The target is a porin family protein from Porphyromonas.

Target sequence, possibly a single domain of the protein: MKKIYLVAMLLCTGGSLVAQQKGDVSVGANVAFQTSGSHIGVGAKARYGLTDRIRLDAGLTYFLPKSSVSSLEFALNAHYLFPLRDSKVTLYPLAGLGYYRAISSGGVSAGNFLFDFGGGASYRLSEGLSVGAEAKYLLLRGFNSPQLSVNAMFNL

Starting minibinder, 73 residues: PPYPGETEEERRLRIARKLRSNAREATEGAEEFERYVRENPGTPLAYISAAIAFVLRGSAVVFTRLAEQLENA

Predicted starting complex, target first:
Amino acid sequence: MKKIYLVAMLLCTGGSLVAQQKGDVSVGANVAFQTSGSHIGVGAKARYGLTDRIRLDAGLTYFLPKSSVSSLEFALNAHYLFPLRDSKVTLYPLAGLGYYRAISSGGVSAGNFLFDFGGGASYRLSEGLSVGAEAKYLLLRGFNSPQLSVNAMFNL
Amino acid sequence: PPYPGETEEERRLRIARKLRSNAREATEGAEEFERYVRENPGTPLAYISAAIAFVLRGSAVVFTRLAEQLENA
């Protein structure tokens, strides 16, 4: 009886072994849906654990051409990690800054800085692999858009 | 990071093994999410699961190709 309880508690208190720790580095890929304009993008991410609870995320996403327009988004976000007790799930509010550049097929481009905020959830599939989903609201000058995305992140 | 006494070739092969392990884990994960989609068609979680499986399979392809490049260098 106590052995099972102790093992369960060790697994539960071992959340730091399941969750990110200070100094951890991960890389991954994402697919994003820019809801304004129904634009699909693919991208890459790198994450760095600044502390045991604060994670930096740098992402570069290319939104595939639609109506002769494609775009590129660079974003740097901070995550605050809330690992759920007794779970492989981590919830994280996020906020950040970035740059969004729209490019027409004729070579004309326009870009602007952005601010974003939102949240995400991640699920640890294995020691070195997590998957996640994010919803964030992008604030561009004269343009606001919710964005949904999913990702897979691999610990280095 | 490089280990003491490790040659460049040994380092490339070590990294290649890690990449292949990542690809295997991604493929196995994708299969789980794809099963969820088959068992729960048309739900919001099924669409999310399909998108996650797509990212996982894409990652597996990339890691496998990178591993092959390192092994053949």

Every structure and binding outcome described here comes from computation rather than experiment.

The first variant combined the binder replacements E25->I and V61->P, and their predicted effect on binding was strongly unfavorable. E25, in helix 1, had formed a hydrogen bond with target S126, while V61, in helix 2, had made no steady target contact. The variant could not be placed confidently on the target. Proline tends to break helices and may have done so here, though the two replacements were not separated.

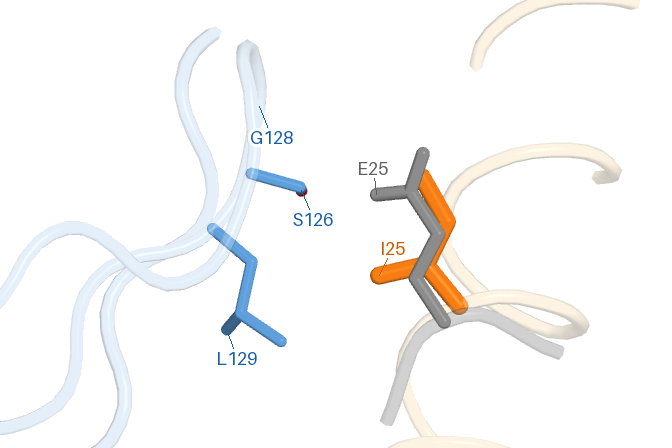
E25->I near target S126, G128 and L129, with the old side chain in gray, the new one in orange and target residues in blue. These views use one predicted model apiece and draw its polar contacts as dashes; only those that persist from model to model count as bonds in the text.

With A26->V in helix 1, the binder was expected to bind much less avidly than the starting design. A26 had rested against target F154, and no reliable pose emerged with valine. The larger, branched side chain may have crowded a spot where a methyl group just fit.

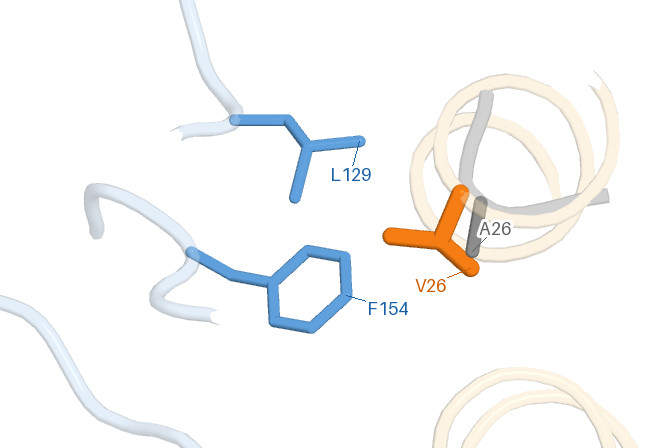
A26->V beside target L129 and F154, with the variant laid onto the earlier design's pose.

The binder bearing E25->H and S59->I underperformed the starting design in predicted binding. These replacements altered both the hydrogen-bond partner of target S126 and a small helix 2 residue lying against target F154. The new arrangement was uncertain, so the loss could not be traced to either one.

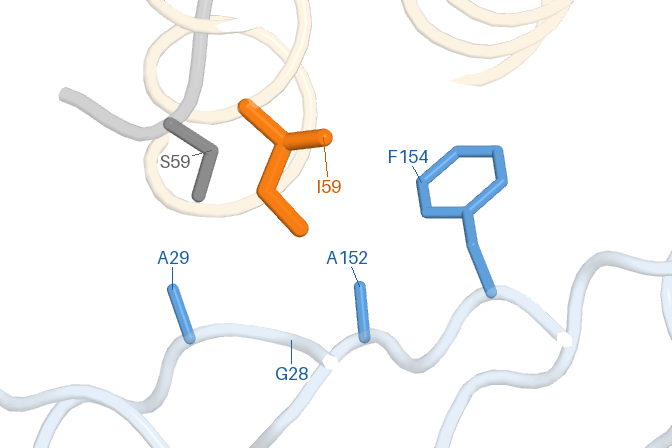
S59->I near target G28, A29, A152 and F154.

Next came A51->F, whose computed standing was far below the starting design's. A51, in helix 2, had sat against target V150, and the variant had no dependable binding geometry. Phenylalanine suits a nonpolar neighbor chemically, but there may have been no room for its ring.

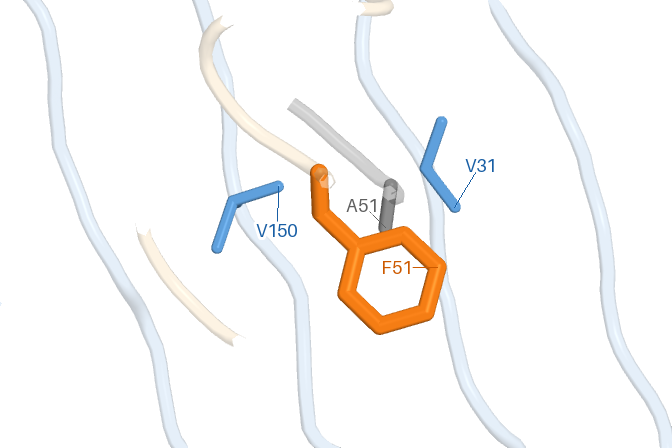
A51->F beside target V31 and V150.

Together, N22->E and A51->V sharply reduced predicted binding. N22, in helix 1, had touched target F154, and A51 had touched target V150, but the new side chains could not be located with confidence. A charge beside an aromatic ring could have been costly, as could extra bulk at position 51.

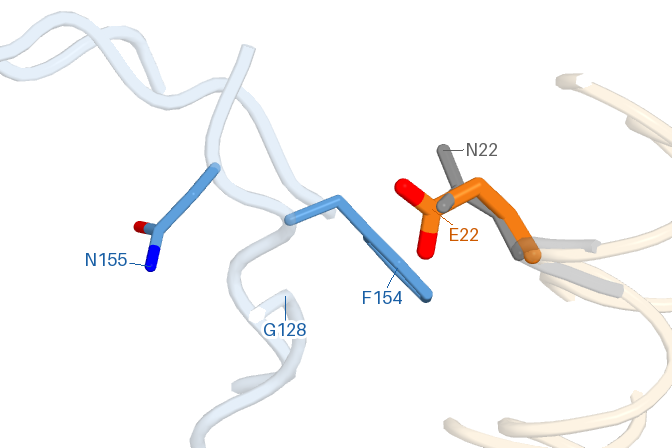
N22->E near target G128, F154 and N155.

With E25->D and S59->Q, modelled binding deteriorated, and no trustworthy pose was found. The shorter aspartate might not have reached target S126 as glutamate had, while glutamine might have been too long for serine's place against target F154.

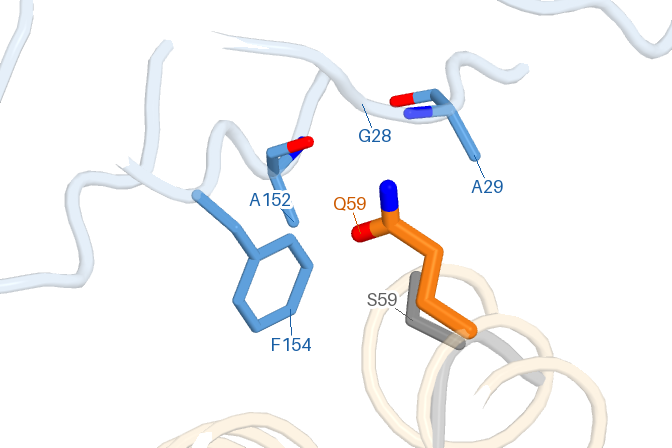
S59->Q near target A29, A152 and F154, with the variant laid onto the earlier design's pose.

For A26->F with V55->S, the predicted effect was highly unfavorable. A26 had met target F154, while V55, in helix 2, had nestled among target A29, V31, N151 and A152. The variant's placement was unresolved. Crowding at position 26 and the loss of nonpolar packing at position 55 were both plausible causes. The starting design remained the best design so far.

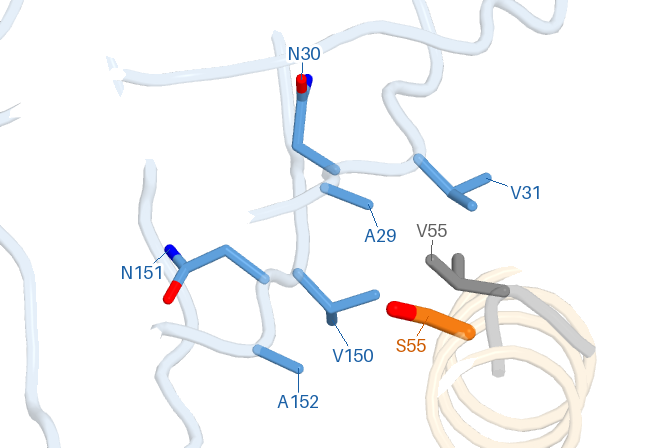
V55->S among target A29, V31, N151 and A152.

A binder with N22->F and E32->R, both in helix 1, was expected to bind far more avidly than the starting design. Where asparagine had contacted only target F154, phenylalanine lay against both F154 and L156. Position 32 stayed at the fringe: glutamate had grazed target L125, and arginine grazed target Y123 and L125. An aromatic ring covering nonpolar side chains offered a natural explanation, although this variant did not isolate it. Both replacements were carried forward.

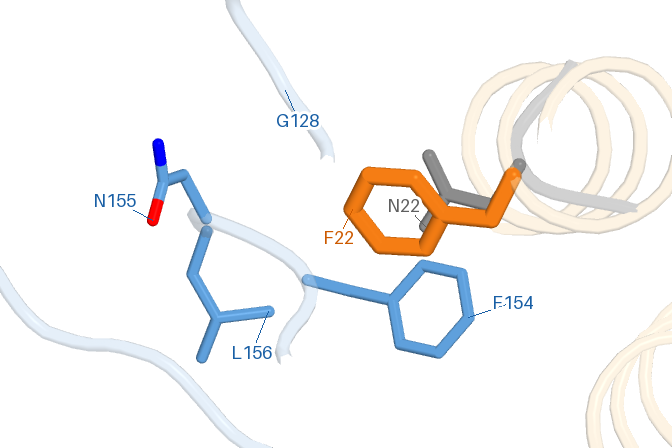
N22->F beside target F154, N155 and L156.

The variant bearing P1->N and F22->M performed about like the best design so far in the predictions. Position 1, in a loop, had no lasting target contact before or after. Methionine kept the contacts with target F154 and L156, while the pose shifted and binder K18 gained a hydrogen bond to the backbone of target N155. A long, flexible nonpolar side chain seemed able to stand in for the ring, but neither replacement was kept.

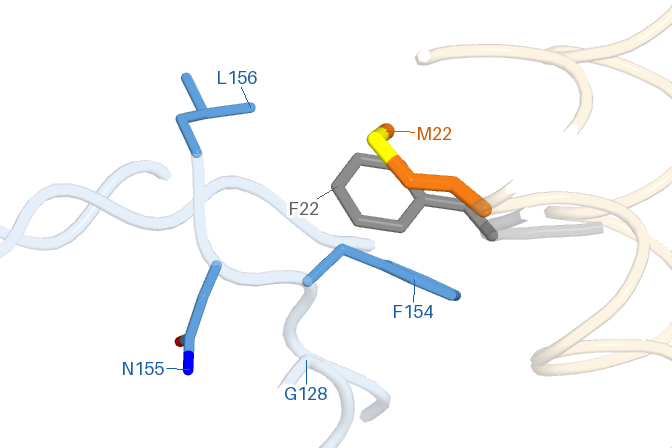
F22->M beside target F154, N155 and L156.

I48->M, in helix 2, ranked below the best design so far in computed binding. Isoleucine had only brushed target V150, and methionine brushed target A133 as well. Meanwhile, binder A51 lost its packing against V150. The longer side chain may have unsettled a useful neighboring contact in exchange for a marginal one.

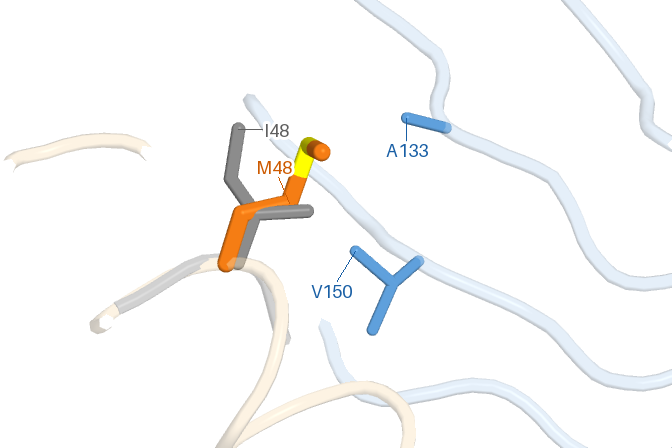
I48->M near target A133 and V150, with the old binder laid onto the new pose.

The pair F22->Y and R32->L reduced predicted binding. Tyrosine stayed against target F154 and formed a hydrogen bond to the backbone of target N155, but gave up phenylalanine's contact with target L156. Leucine lost arginine's light touch on target Y123 and L125. Either loss could have mattered, and the added hydrogen bond apparently did not compensate.

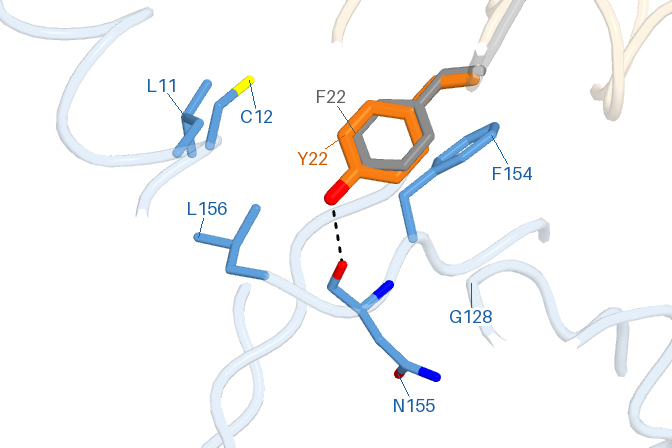
F22->Y near target F154, N155 and L156, with the old binder laid onto the new pose.

With K18->R and L56->F, modelled binding deteriorated steeply. K18, in helix 1, had leaned on target L156, and L56, in helix 2, had fitted among target L129, V131 and A152. No convincing pose was obtained for the variant. A rigid ring may have fitted poorly into leucine's space, though a cost from arginine could not be excluded.

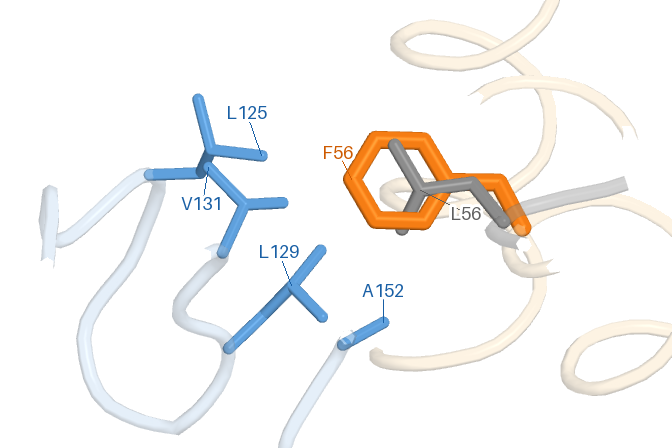
L56->F among target L125, L129, V131 and A152.

The computed effect of I52->M, in helix 2, was unfavorable. Methionine retained isoleucine's contacts with target V131 and V150 and added G132. Binder E25 also gained packing against target S126 and G128, plus a hydrogen bond to the G128 backbone. However, binder F33, A51 and V55 lost their contacts with target L125, V150 and N151, respectively. The packing surrendered across both helices seemed to be worth more than the gains.

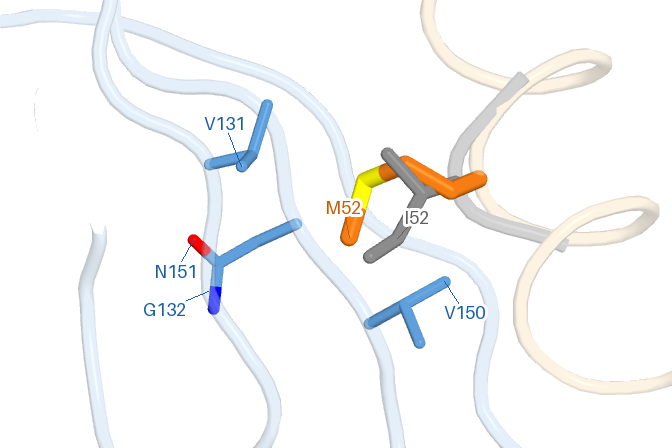
I52->M beside target V131, G132, V150 and N151.

With F22->I alone, the binder was expected to bind far less avidly than the best design so far. Isoleucine still met target F154 but no longer reached target L156. Nonpolar character was apparently not enough at this position, and reach or shape probably mattered too.

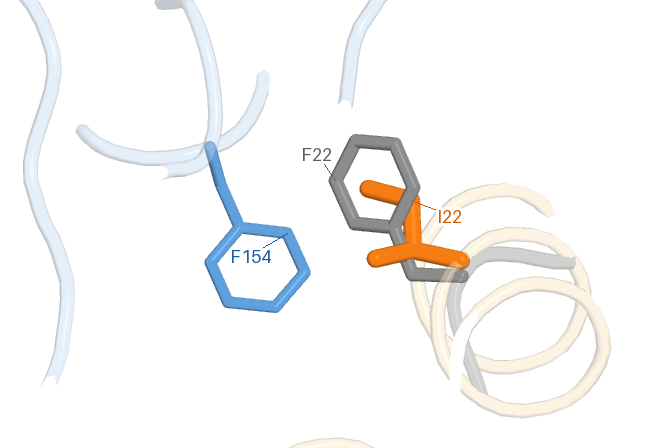
F22->I beside target F154, with the old binder laid onto the new pose.

The binder bearing E25->I outperformed the best design so far in predicted binding. It traded glutamate's hydrogen bond to target S126 for packing against target L129 and F154. An exposed hydrogen bond competes with water, so covering these nonpolar side chains was plausibly the better bargain. The result also cast suspicion on the proline in the first variant, although that binder had lacked F22 and R32. I25 was carried forward with those two.

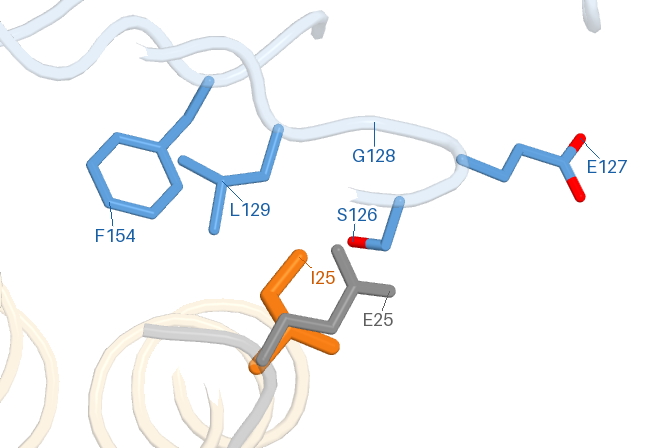
E25->I near target S126, G128, L129 and F154.

F22->A with G29->Y, both in helix 1, stood far below the new best design so far in computed binding. Glycine had scarcely reached target L125, whereas tyrosine hydrogen-bonded to its backbone and lay against both L125 and L129. Alanine, however, lost target L156 and only skimmed F154. The pose shifted, separating binder I25 from target L129 and binder F33 from target V131. Removing one ring, wedging in another, or both could have explained the drop.

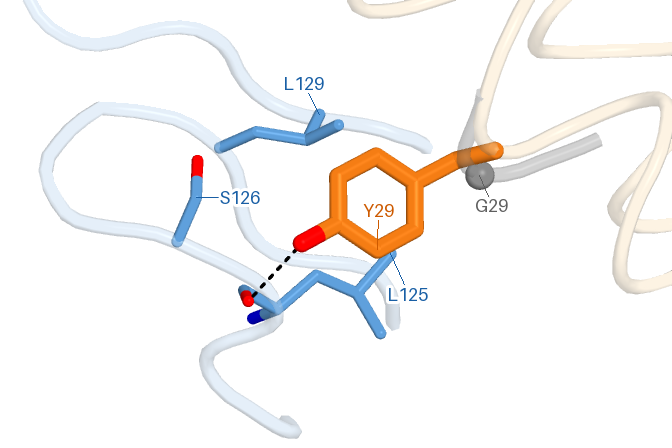
G29->Y beside target L125, S126 and L129.

Tried again, now in the binder carrying I25, F22->I greatly reduced predicted binding. Once more, position 22 kept target F154 and lost target L156. Binder R32 gained a hydrogen bond to the backbone of target L125, without rescuing the variant. Seeing the same loss in two backgrounds strengthened the case for a side chain that reaches L156.

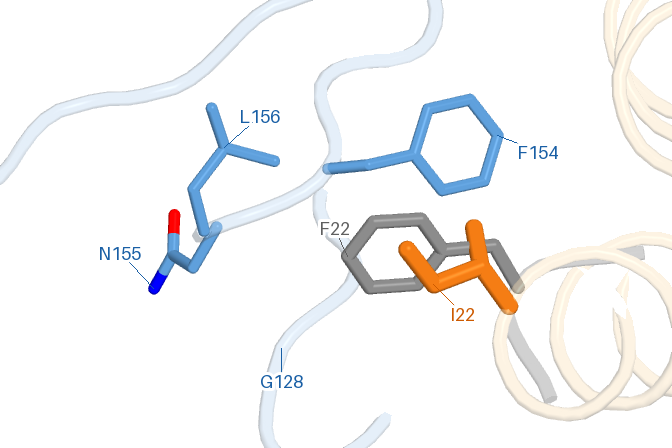
F22->I near target G128, F154, N155 and L156.

With F63->M in helix 2, modelled binding deteriorated against the best design so far. Both side chains contacted target F154, so the contacts alone did not explain the difference. One aromatic ring may have packed against another better than flexible methionine could.

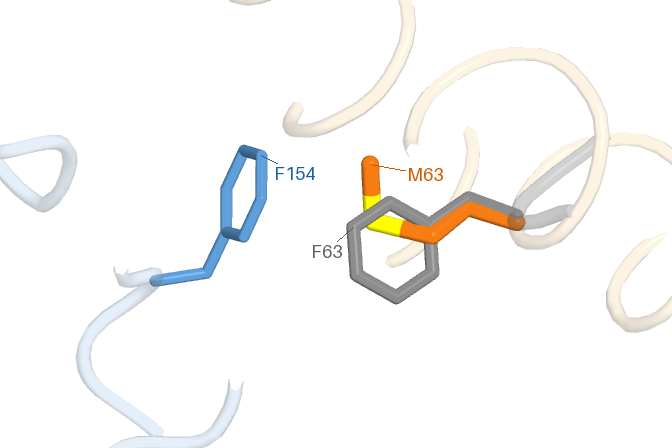
F63->M beside target F154.

The predicted effect of S59->K with F63->W was strongly unfavorable. Both original helix 2 residues had rested against target F154, and the variant could not be positioned reliably. Lysine added length and charge, and tryptophan added a larger ring system, either of which might have disrupted the fit around F154. Neither was kept.

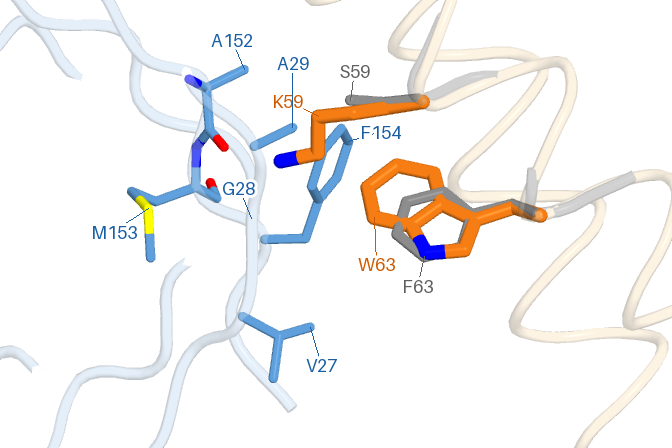
S59->K and F63->W near target V27, A29, A152 and F154, with the variant laid onto the earlier design's pose.

The best design overall carried N22->F, E25->I and E32->R. It was predicted to bind far better than the starting design, and its interface was modelled with confidence.

Final sequence: PPYPGETEEERRLRIARKLRSFARIATEGAERFERYVRENPGTPLAYISAAIAFVLRGSAVVFTRLAEQLENA

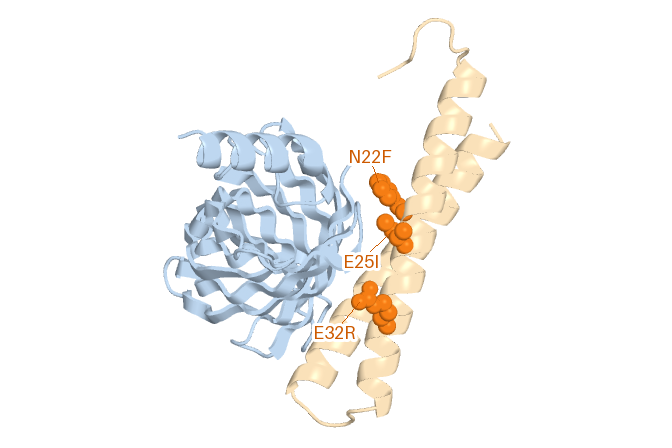
The whole final complex, with the target in pale blue, the binder in pale orange and the side chains that differ from the start as orange spheres.

Taken together, the predictions favored two binder helices covering a largely nonpolar patch on the target's strands. Target F154 was the hub, surrounded by binder F22, I25, A26, S59 and F63. Position 22 did best with a nonpolar side chain that also reached target L156: phenylalanine, or methionine in one comparable variant. Isoleucine was preferred to glutamate at position 25, where it bridged target L129 and F154, and phenylalanine was preferred to methionine at position 63.

Along the rest of the patch, binder I52, V55 and L56 supplied branched aliphatic packing across target A29, V31, L129, V131, V150 and A152. Binder F33 covered target L125 and V131, binder F54 met target V31, and binder K18 lay against target L156. The predictions favored keeping this arrangement, with compact side chains at positions 26, 51 and 59. Every variant that enlarged one of those three fared worse, although position 59 was never changed alone.

The changes to avoid, by these predictions, were bulk at those small positions, a short side chain at position 22, methionine at position 48 or 52, and probably proline within helix 2. New hydrogen bonds did not rescue variants that gave up existing packing, so the modelled preference was for a close nonpolar fit ahead of extra polar contacts.